Interviewer: The target is a restriction endonuclease from unclassified Eubacteriales: MDGREFERFCAMLLQKNGFTKVQLTQASGDQGVDILAEKGGVQYAIQCKCYSSDLGNTPVQEVNAGRMIYGRHVGVVMTNRYFTRGAKEAAAQTNVLLWDRDTMKDFMRNI

The starting nanobody is: QVQLQESGGGLVQPGGSLRLSCAASGTIVSSSPFGWYRQAPGKERELVASIVFEDFIIYAESVEGRFTISRDNVKNTLYLQMNSLKPEDTAMYYCRDLFTNSWGQGTQVTVSS

Predicted structure:
Amino acid sequence: MDGREFERFCAMLLQKNGFTKVQLTQASGDQGVDILAEKGGVQYAIQCKCYSSDLGNTPVQEVNAGRMIYGRHVGVVMTNRYFTRGAKEAAAQTNVLLWDRDTMKDFMRNI
Amino acid sequence: QVQLQESGGGLVQPGGSLRLSCAASGTIVSSSPFGWYRQAPGKERELVASIVFEDFIIYAESVEGRFTISRDNVKNTLYLQMNSLKPEDTAMYYCRDLFTNSWGQGTQVTVSS
């Protein structure tokens, strides 16, 4: 499964988990954002990463910048892997959530 | 056009084993998330197991540790190995390509003494 296919899978997971207005951006990684979605009045900008290793702080910085460009309340990095301590520290200082492999498995219970 | 054909169902005693197969055409089993679902009489269809990557798999709690989902990319076939079968596992079993929302016709599994 390549990065674009992973983005499609993530979008499907969000739709099955109560997110609305789920849209893939026109180009993968546009402004650091792959998916726009809403839930409970909160507007999300989401970057999807399908890597073979854990993610550092760079995706957190990218999606935080992208959420501001898209005018969204919260940024998210969503991955089939885990996050380093540096990524977690960066996210704690921003409006960015980290949805790791365990979070994705929870979403998969509703497919 | 996606076509999915399940096989391997049958009548088996409690504690027995079966291996279900889903032969796919018009789609590639390694390029799409796939799942096994089941439907018992009078019940809604439920997820049994889903595979996204070889190391990214989810099972229903009721089958975890007993069932194993896998795929053979050369044969383009999805499998469900079912061990320690119980009467509660009696159902029609379906495979599904989650991206295309395509379903097979199903294969019946009956667990009865």
């Amino acid at each position: 499964m390549d990065g674009r296919e992973f983005e499609r899978f993530c979008a499907m997971l969000l739709q099955k988990n109560g997110f609305t207005k789920v849209q893939l951006t026109q180009a993968s990684g546009d402004q650091g954002v792959d998916i726009l979605a809403e839930k409970g009045g909160v507007q999300y900008a989401i970057q999807c990463k399908c890597y073979s290793s854990d993610l550092g702080n760079t995706p957190v910085q990218e999606v935080n910048a992208g959420r501001m460009i898209y005018g969204r309340h919260v940024g998210v990095v969503m991955t089939n892997r885990y996050f380093t301590r540096g990524a977690k520290e960066a996210a704690a200082q921003t409006n960015v959530l980290l949805w790791d492999r365990d979070t994705m498995k929870d979403f998969m219970r509703n497919i | 056009q996606v076509q999915l054909q399940e096989s391997g169902g049958g009548l088996v005693q409690p504690g027995g084993s079966l291996r279900l197969s889903c032969a796919a055409s018009g789609t590639i089993v390694s390029s799409s998330p796939f799942g096994w679902y089941r439907q018992a009489p009078g019940k809604e269809r439920e997820l049994v197991a889903s595979i996204v990557f070889e190391d990214f798999i989810i099972y229903a709690e009721s089958v975890e540790g007993r069932f194993t989902i896998s795929r053979d990319n050369v044969k383009n076939t999805l499998y469900l190995q079912m061990n320690s079968l119980k009467p509660e596992d009696t159902a029609m079993y379906y495979c599904r390509d989650l991206f295309t929302n395509s379903w097979g016709q199903g294969t019946q599994v009956t667990v009865s003494s």

Numbering runs sequentially along each chain. How does it sit?

Designer: All structures and outcomes here are model predictions, not measurements. The binder's CDR2 spans target residues from Met1 to Asn80 and the helix bearing Arg101, Met104, Lys105 and Met108. CDR1 meets the target's Met1 and Phe9, while CDR3 lies along Arg8, Phe9 and Met12. Framework Tyr37 hydrogen-bonds to the backbone of target Ile111.

Interviewer: Each round is compared with the best design so far, the reference. Does S31Q leave binding unchanged?

Designer: No, predicted binding falls sharply. Ser31 in CDR1 only grazes target Glu5, yet with glutamine no reliable pose emerges. So faint a contact doesn't explain the loss.

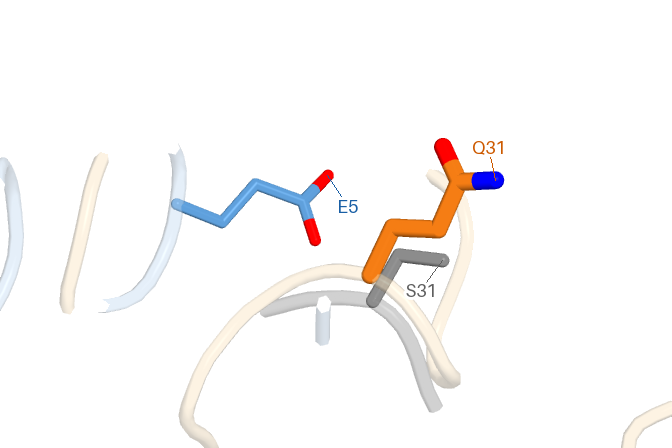
S31Q beside target Glu5, with the old side chain gray, the new one orange and target residues blue. In every panel, a dashed line is a polar contact in that particular model; the description keeps to bonds found in a majority of the models.

Interviewer: Is F53S likely to gain or lose affinity?

Designer: It is predicted to gain, and becomes the reference. Phe53 in CDR2 lies against target Met1, Phe6, Cys50 and Asn80, whereas serine just brushes Cys50. The binder's Asp55 gives up its Arg81 salt bridge and Arg101 bond, meeting target Tyr51 and Ser52 and bonding to Asn80 through the backbone. Removing the ring may let the loop settle better.

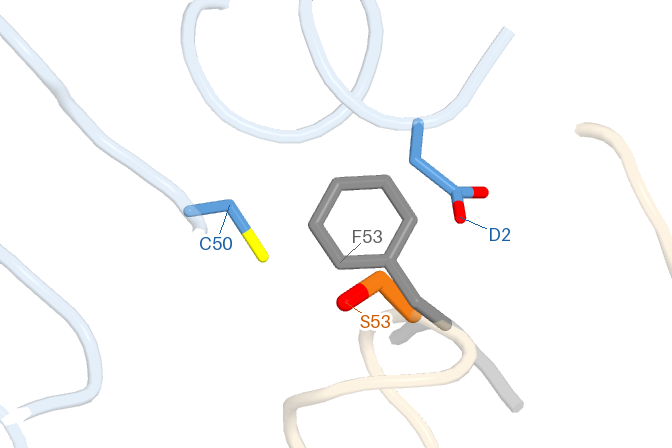
F53S near target Asp2 and Cys50, with the old binder laid onto the new pose.

Interviewer: Will the target be bound less tightly after S31E?

Designer: Yes, less tightly in the prediction. Like serine, glutamate hardly reaches target Glu5. Charge repulsion might contribute, but cannot explain why neutral glutamine also fares badly.

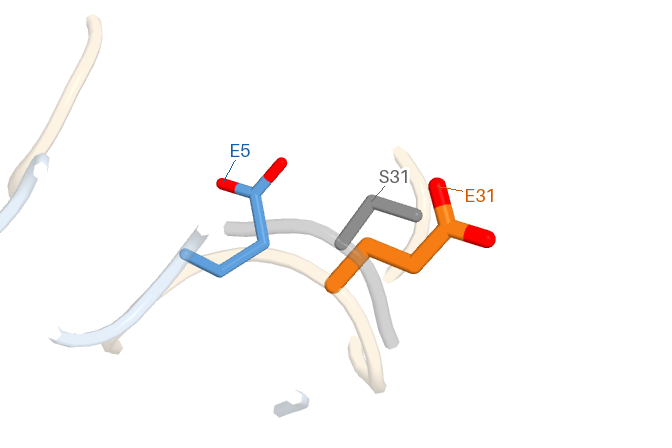
S31E beside target Glu5.

Interviewer: Is L98F harmful or helpful to the complex?

Designer: Helpful, by prediction, so it joins the reference. Leu98 in CDR3 now only skims target Phe9 and Met12, while phenylalanine rests against Met12 and Ile111, probably filling that hydrophobic patch better. The binder's Tyr37 also regains its bond to Ile111, which had lapsed.

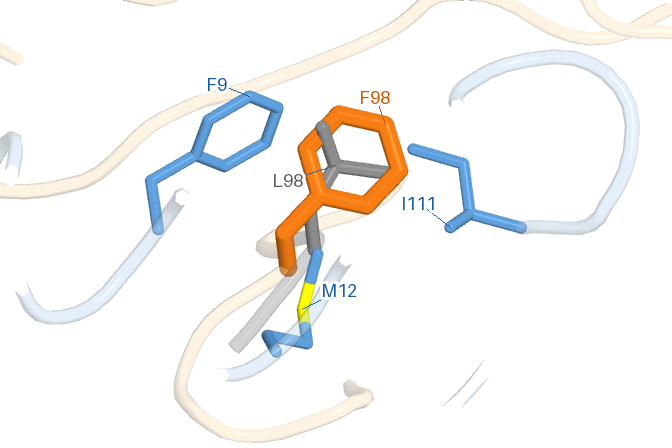
L98F with target Phe9, Met12 and Ile111.

Interviewer: Does V52I leave binding where it is?

Designer: Yes, predicted binding is about the same, and valine stays. This CDR2 position keeps target Phe9 and trades Met1 for Met108, apparently an even exchange of hydrophobic contacts.

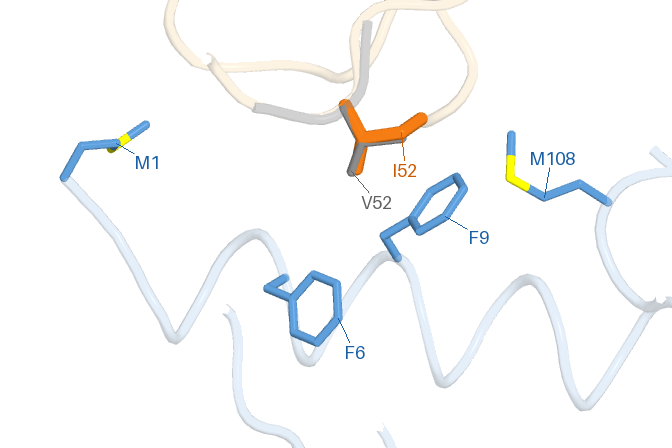
V52I among target Met1, Phe6, Phe9 and Met108.

Interviewer: Should F99Y gain or lose affinity?

Designer: It is expected to lose a great deal. Phe99 in CDR3 contacts target Met1, Glu5, Arg8 and Phe9. Tyrosine keeps the last two and hydrogen-bonds to the backbone of Glu5 and Phe9, but the binder's Tyr37 loses Ile111 and Phe98 loses Met12. Accommodating the hydroxyl seems to cost the neighbors more than the new bonds repay.

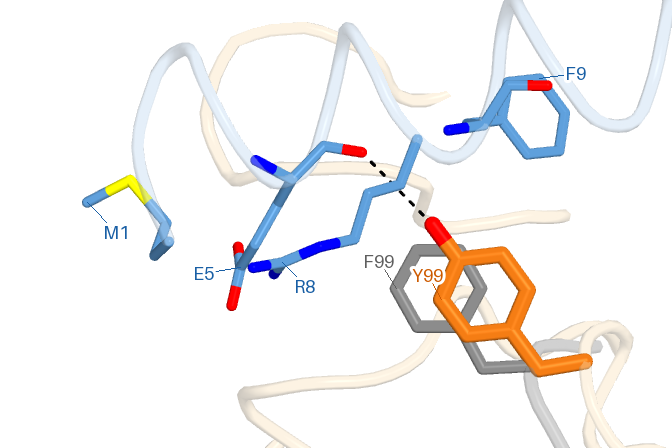
F99Y with target Met1, Glu5, Arg8 and Phe9.

Interviewer: Is the target held less tightly after F56T?

Designer: Yes, far less tightly, the prediction says. Phe56 in CDR2 nestles among target Phe6, Asn80, Arg101, Met104 and Met108. Threonine yields no dependable pose, and is presumably too small and polar for that pocket.

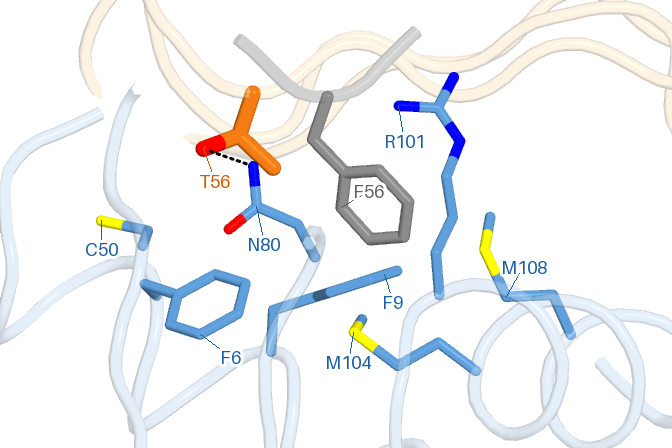
F56T amid target Phe6, Asn80, Arg101, Met104 and Met108.

Interviewer: And is F56L harmful or helpful?

Designer: It is predicted to be very harmful. Leucine touches target Met104, Lys105 and Met108 but misses Phe6, Asn80 and Arg101. The binder's Asp55 returns to Arg81, leaving Ser52 and Asn80. Hydrophobicity alone appears insufficient without the ring's reach and shape.

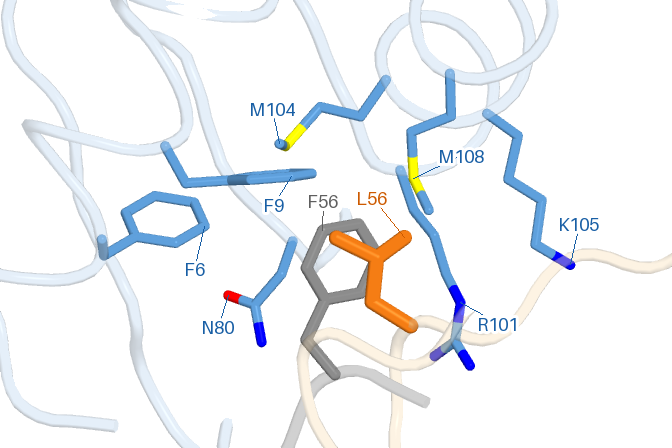
F56L with target Phe6, Asn80, Arg101, Met104, Lys105 and Met108.

Interviewer: Does D55P leave binding unchanged?

Designer: No, computed binding drops steeply. Asp55 touches target Ser52 and has its backbone bond to Asn80, while proline leaves the pose uncertain. Lacking an amide hydrogen and restricting the backbone, proline could disrupt that bond or the loop's shape.

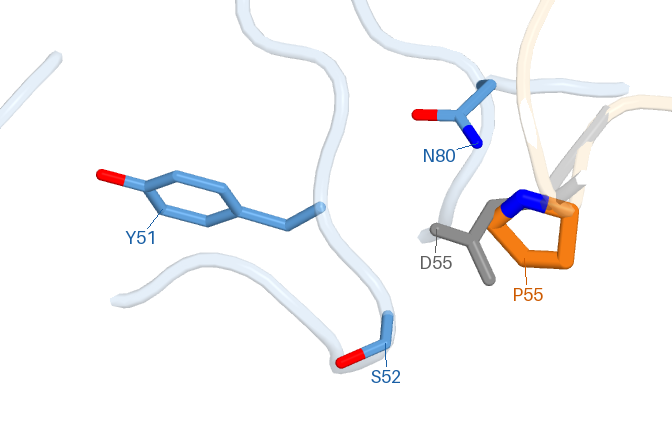
D55P near target Tyr51, Ser52 and Asn80.

Interviewer: Is S30W+S31R+S32W+F56N likely to gain or lose affinity?

Designer: Likely to lose heavily, with no trustworthy pose predicted. The CDR1 serines, which lightly touch target Met1 or Glu5, become bulky, and the ring at 56 becomes a small amide. Earlier rounds make losing Phe56 a suspect, but no mutation is isolated.

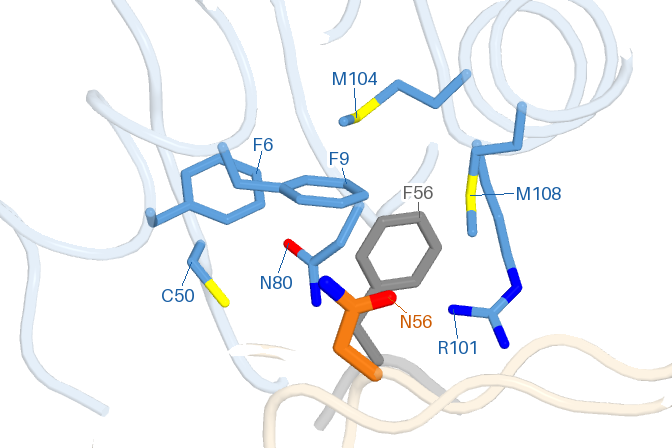
F56N near target Phe6, Asn80, Arg101, Met104 and Met108, with the variant laid onto the earlier design's pose.

Interviewer: Will S50R loosen the hold on the target?

Designer: Yes, greatly, in the model. Ser50 in CDR2 sits just within reach of target Met108, and arginine gives no convincing pose. There may be no room for a long, charged side chain beside that hydrophobic surface.

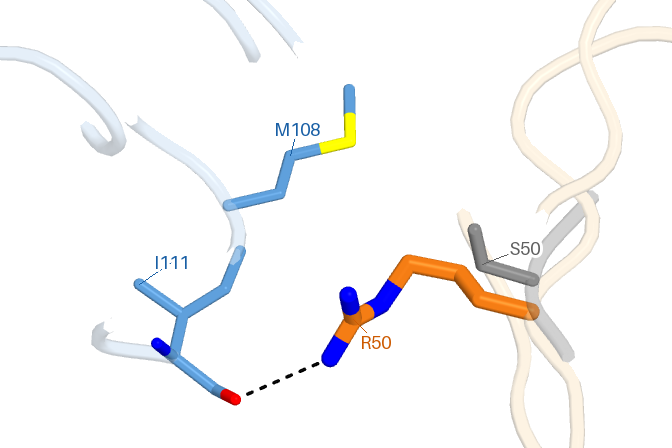
S50R near target Met108 and Ile111.

Interviewer: Does S32H harm or help?

Designer: Neither; it is predicted to be roughly neutral and isn't kept. Ser32 grazes target Met1, and histidine makes no lasting contact, suggesting this side chain contributes little.

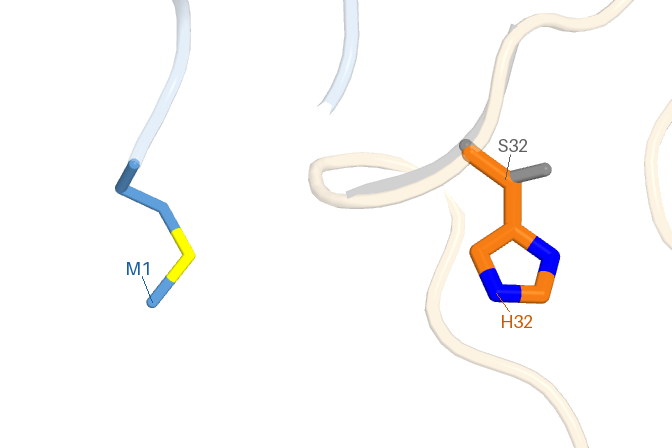
S32H near target Met1.

Interviewer: Does S31E+E54D+D55L+I58T leave binding unchanged?

Designer: No, predicted binding goes up, and all four enter the reference. Leu55 keeps target Ser52 and the Asn80 backbone bond while adding Cys50 and Tyr51. Thr58 touches target Lys105 and Met108 as isoleucine did, position 54 still has no steady partner, and Glu31 sits near the like-charged target Glu5. Leucine's extra packing is a plausible cause, though unproven, and S31E was unfavorable alone.

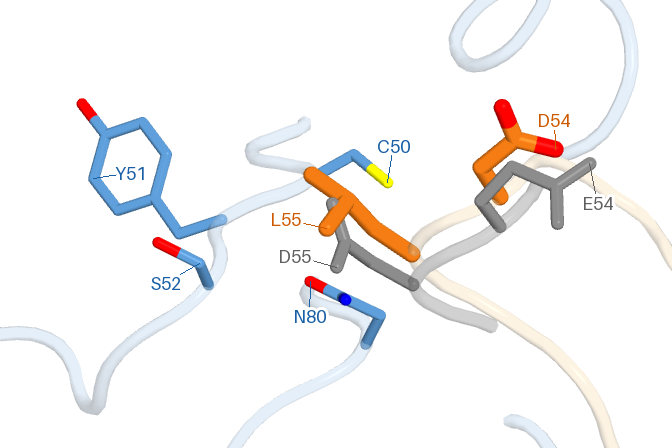
D55L and E54D with target Cys50, Tyr51, Ser52 and Asn80.

Interviewer: Would S30H+S32A+L55N+F56Y gain or lose affinity?

Designer: It is predicted to lose a lot, and the nanobody docks differently. The binder's Tyr56 leaves the pocket for target Met12 and Ile111, and Asn55 abandons the Cys50 loop to graze Ile111. His30 has no stable contact, while Ala32 brushes target Arg101 and Met108. Added polarity at 55 and 56 may unseat CDR2, but the mutations can't be separated.

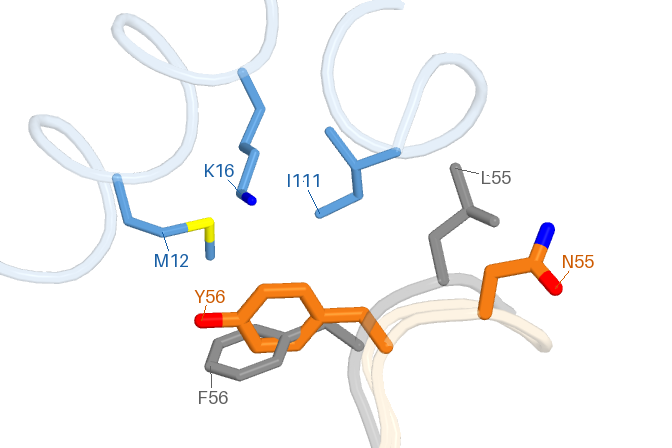
F56Y and L55N with target Met12, Lys16 and Ile111, the old binder laid onto the new pose.

Interviewer: Will the target be bound less tightly after T58Y?

Designer: Yes, modelled binding is much weaker. Tyrosine meets target Lys105 and Met108 just as threonine does, but the binder's Phe56 loses target Phe6. The larger side chain may nudge that ring out of position.

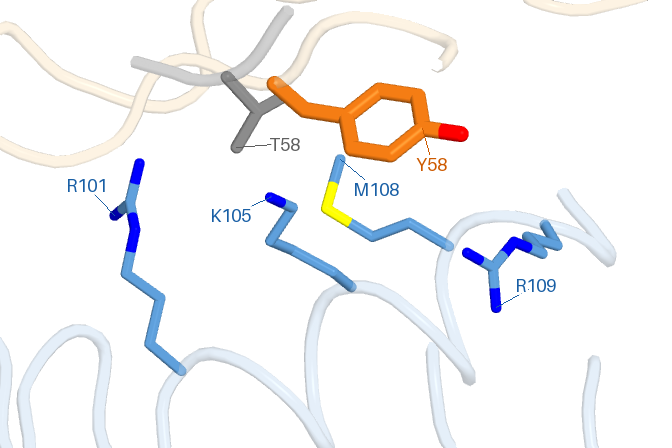
T58Y with target Arg101, Lys105, Met108 and Arg109.

Interviewer: Is V52L+S53Y+L55W+T58D harmful or helpful?

Designer: Severely harmful, by prediction, with no credible pose. The mutations enlarge the side chains facing target Phe9, Met1 and the Cys50 loop, and put a charge by Lys105 and Met108. Crowding is plausible, though blame can't be assigned.

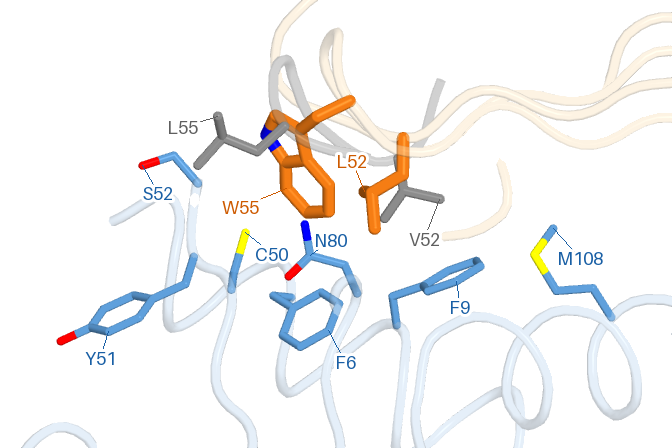
L55W and V52L with target Phe6, Phe9, Cys50, Tyr51, Ser52, Asn80 and Met108.

Interviewer: Which design comes out best?

Designer: The one carrying S31E+F53S+E54D+D55L+I58T+L98F. Its predicted binding is far better than the start's, with moderate confidence in the interface.

Its sequence is: QVQLQESGGGLVQPGGSLRLSCAASGTIVSESPFGWYRQAPGKERELVASIVSDLFITYAESVEGRFTISRDNVKNTLYLQMNSLKPEDTAMYYCRDFFTNSWGQGTQVTVSS

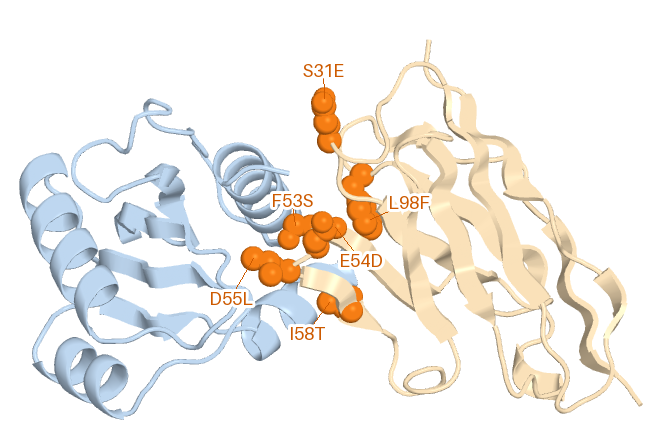
The whole final complex, with the target pale blue, the binder pale orange and side chains that differ from the start as orange spheres.

Interviewer: What does this target want from a binder?

Designer: The predictions favor three phenylalanines: Phe56 in the target pocket of Phe6, Asn80, Arg101, Met104 and Met108, Phe98 against Met12 and Ile111, and Phe99 along Glu5, Arg8 and Phe9. Around them, they favor small residues at binder positions 50 and 53, valine or isoleucine at 52, and a compact branched side chain at 58. Position 55 appears to need its backbone bond to target Asn80, with leucine a promising side chain.

They argue against shrinking Phe56, adding a hydroxyl at 99, proline at 55, arginine at 50, tyrosine at 58, and glutamine or glutamate as lone changes at 31. A new polar contact seems a poor trade when it disturbs the hydrophobic packing nearby.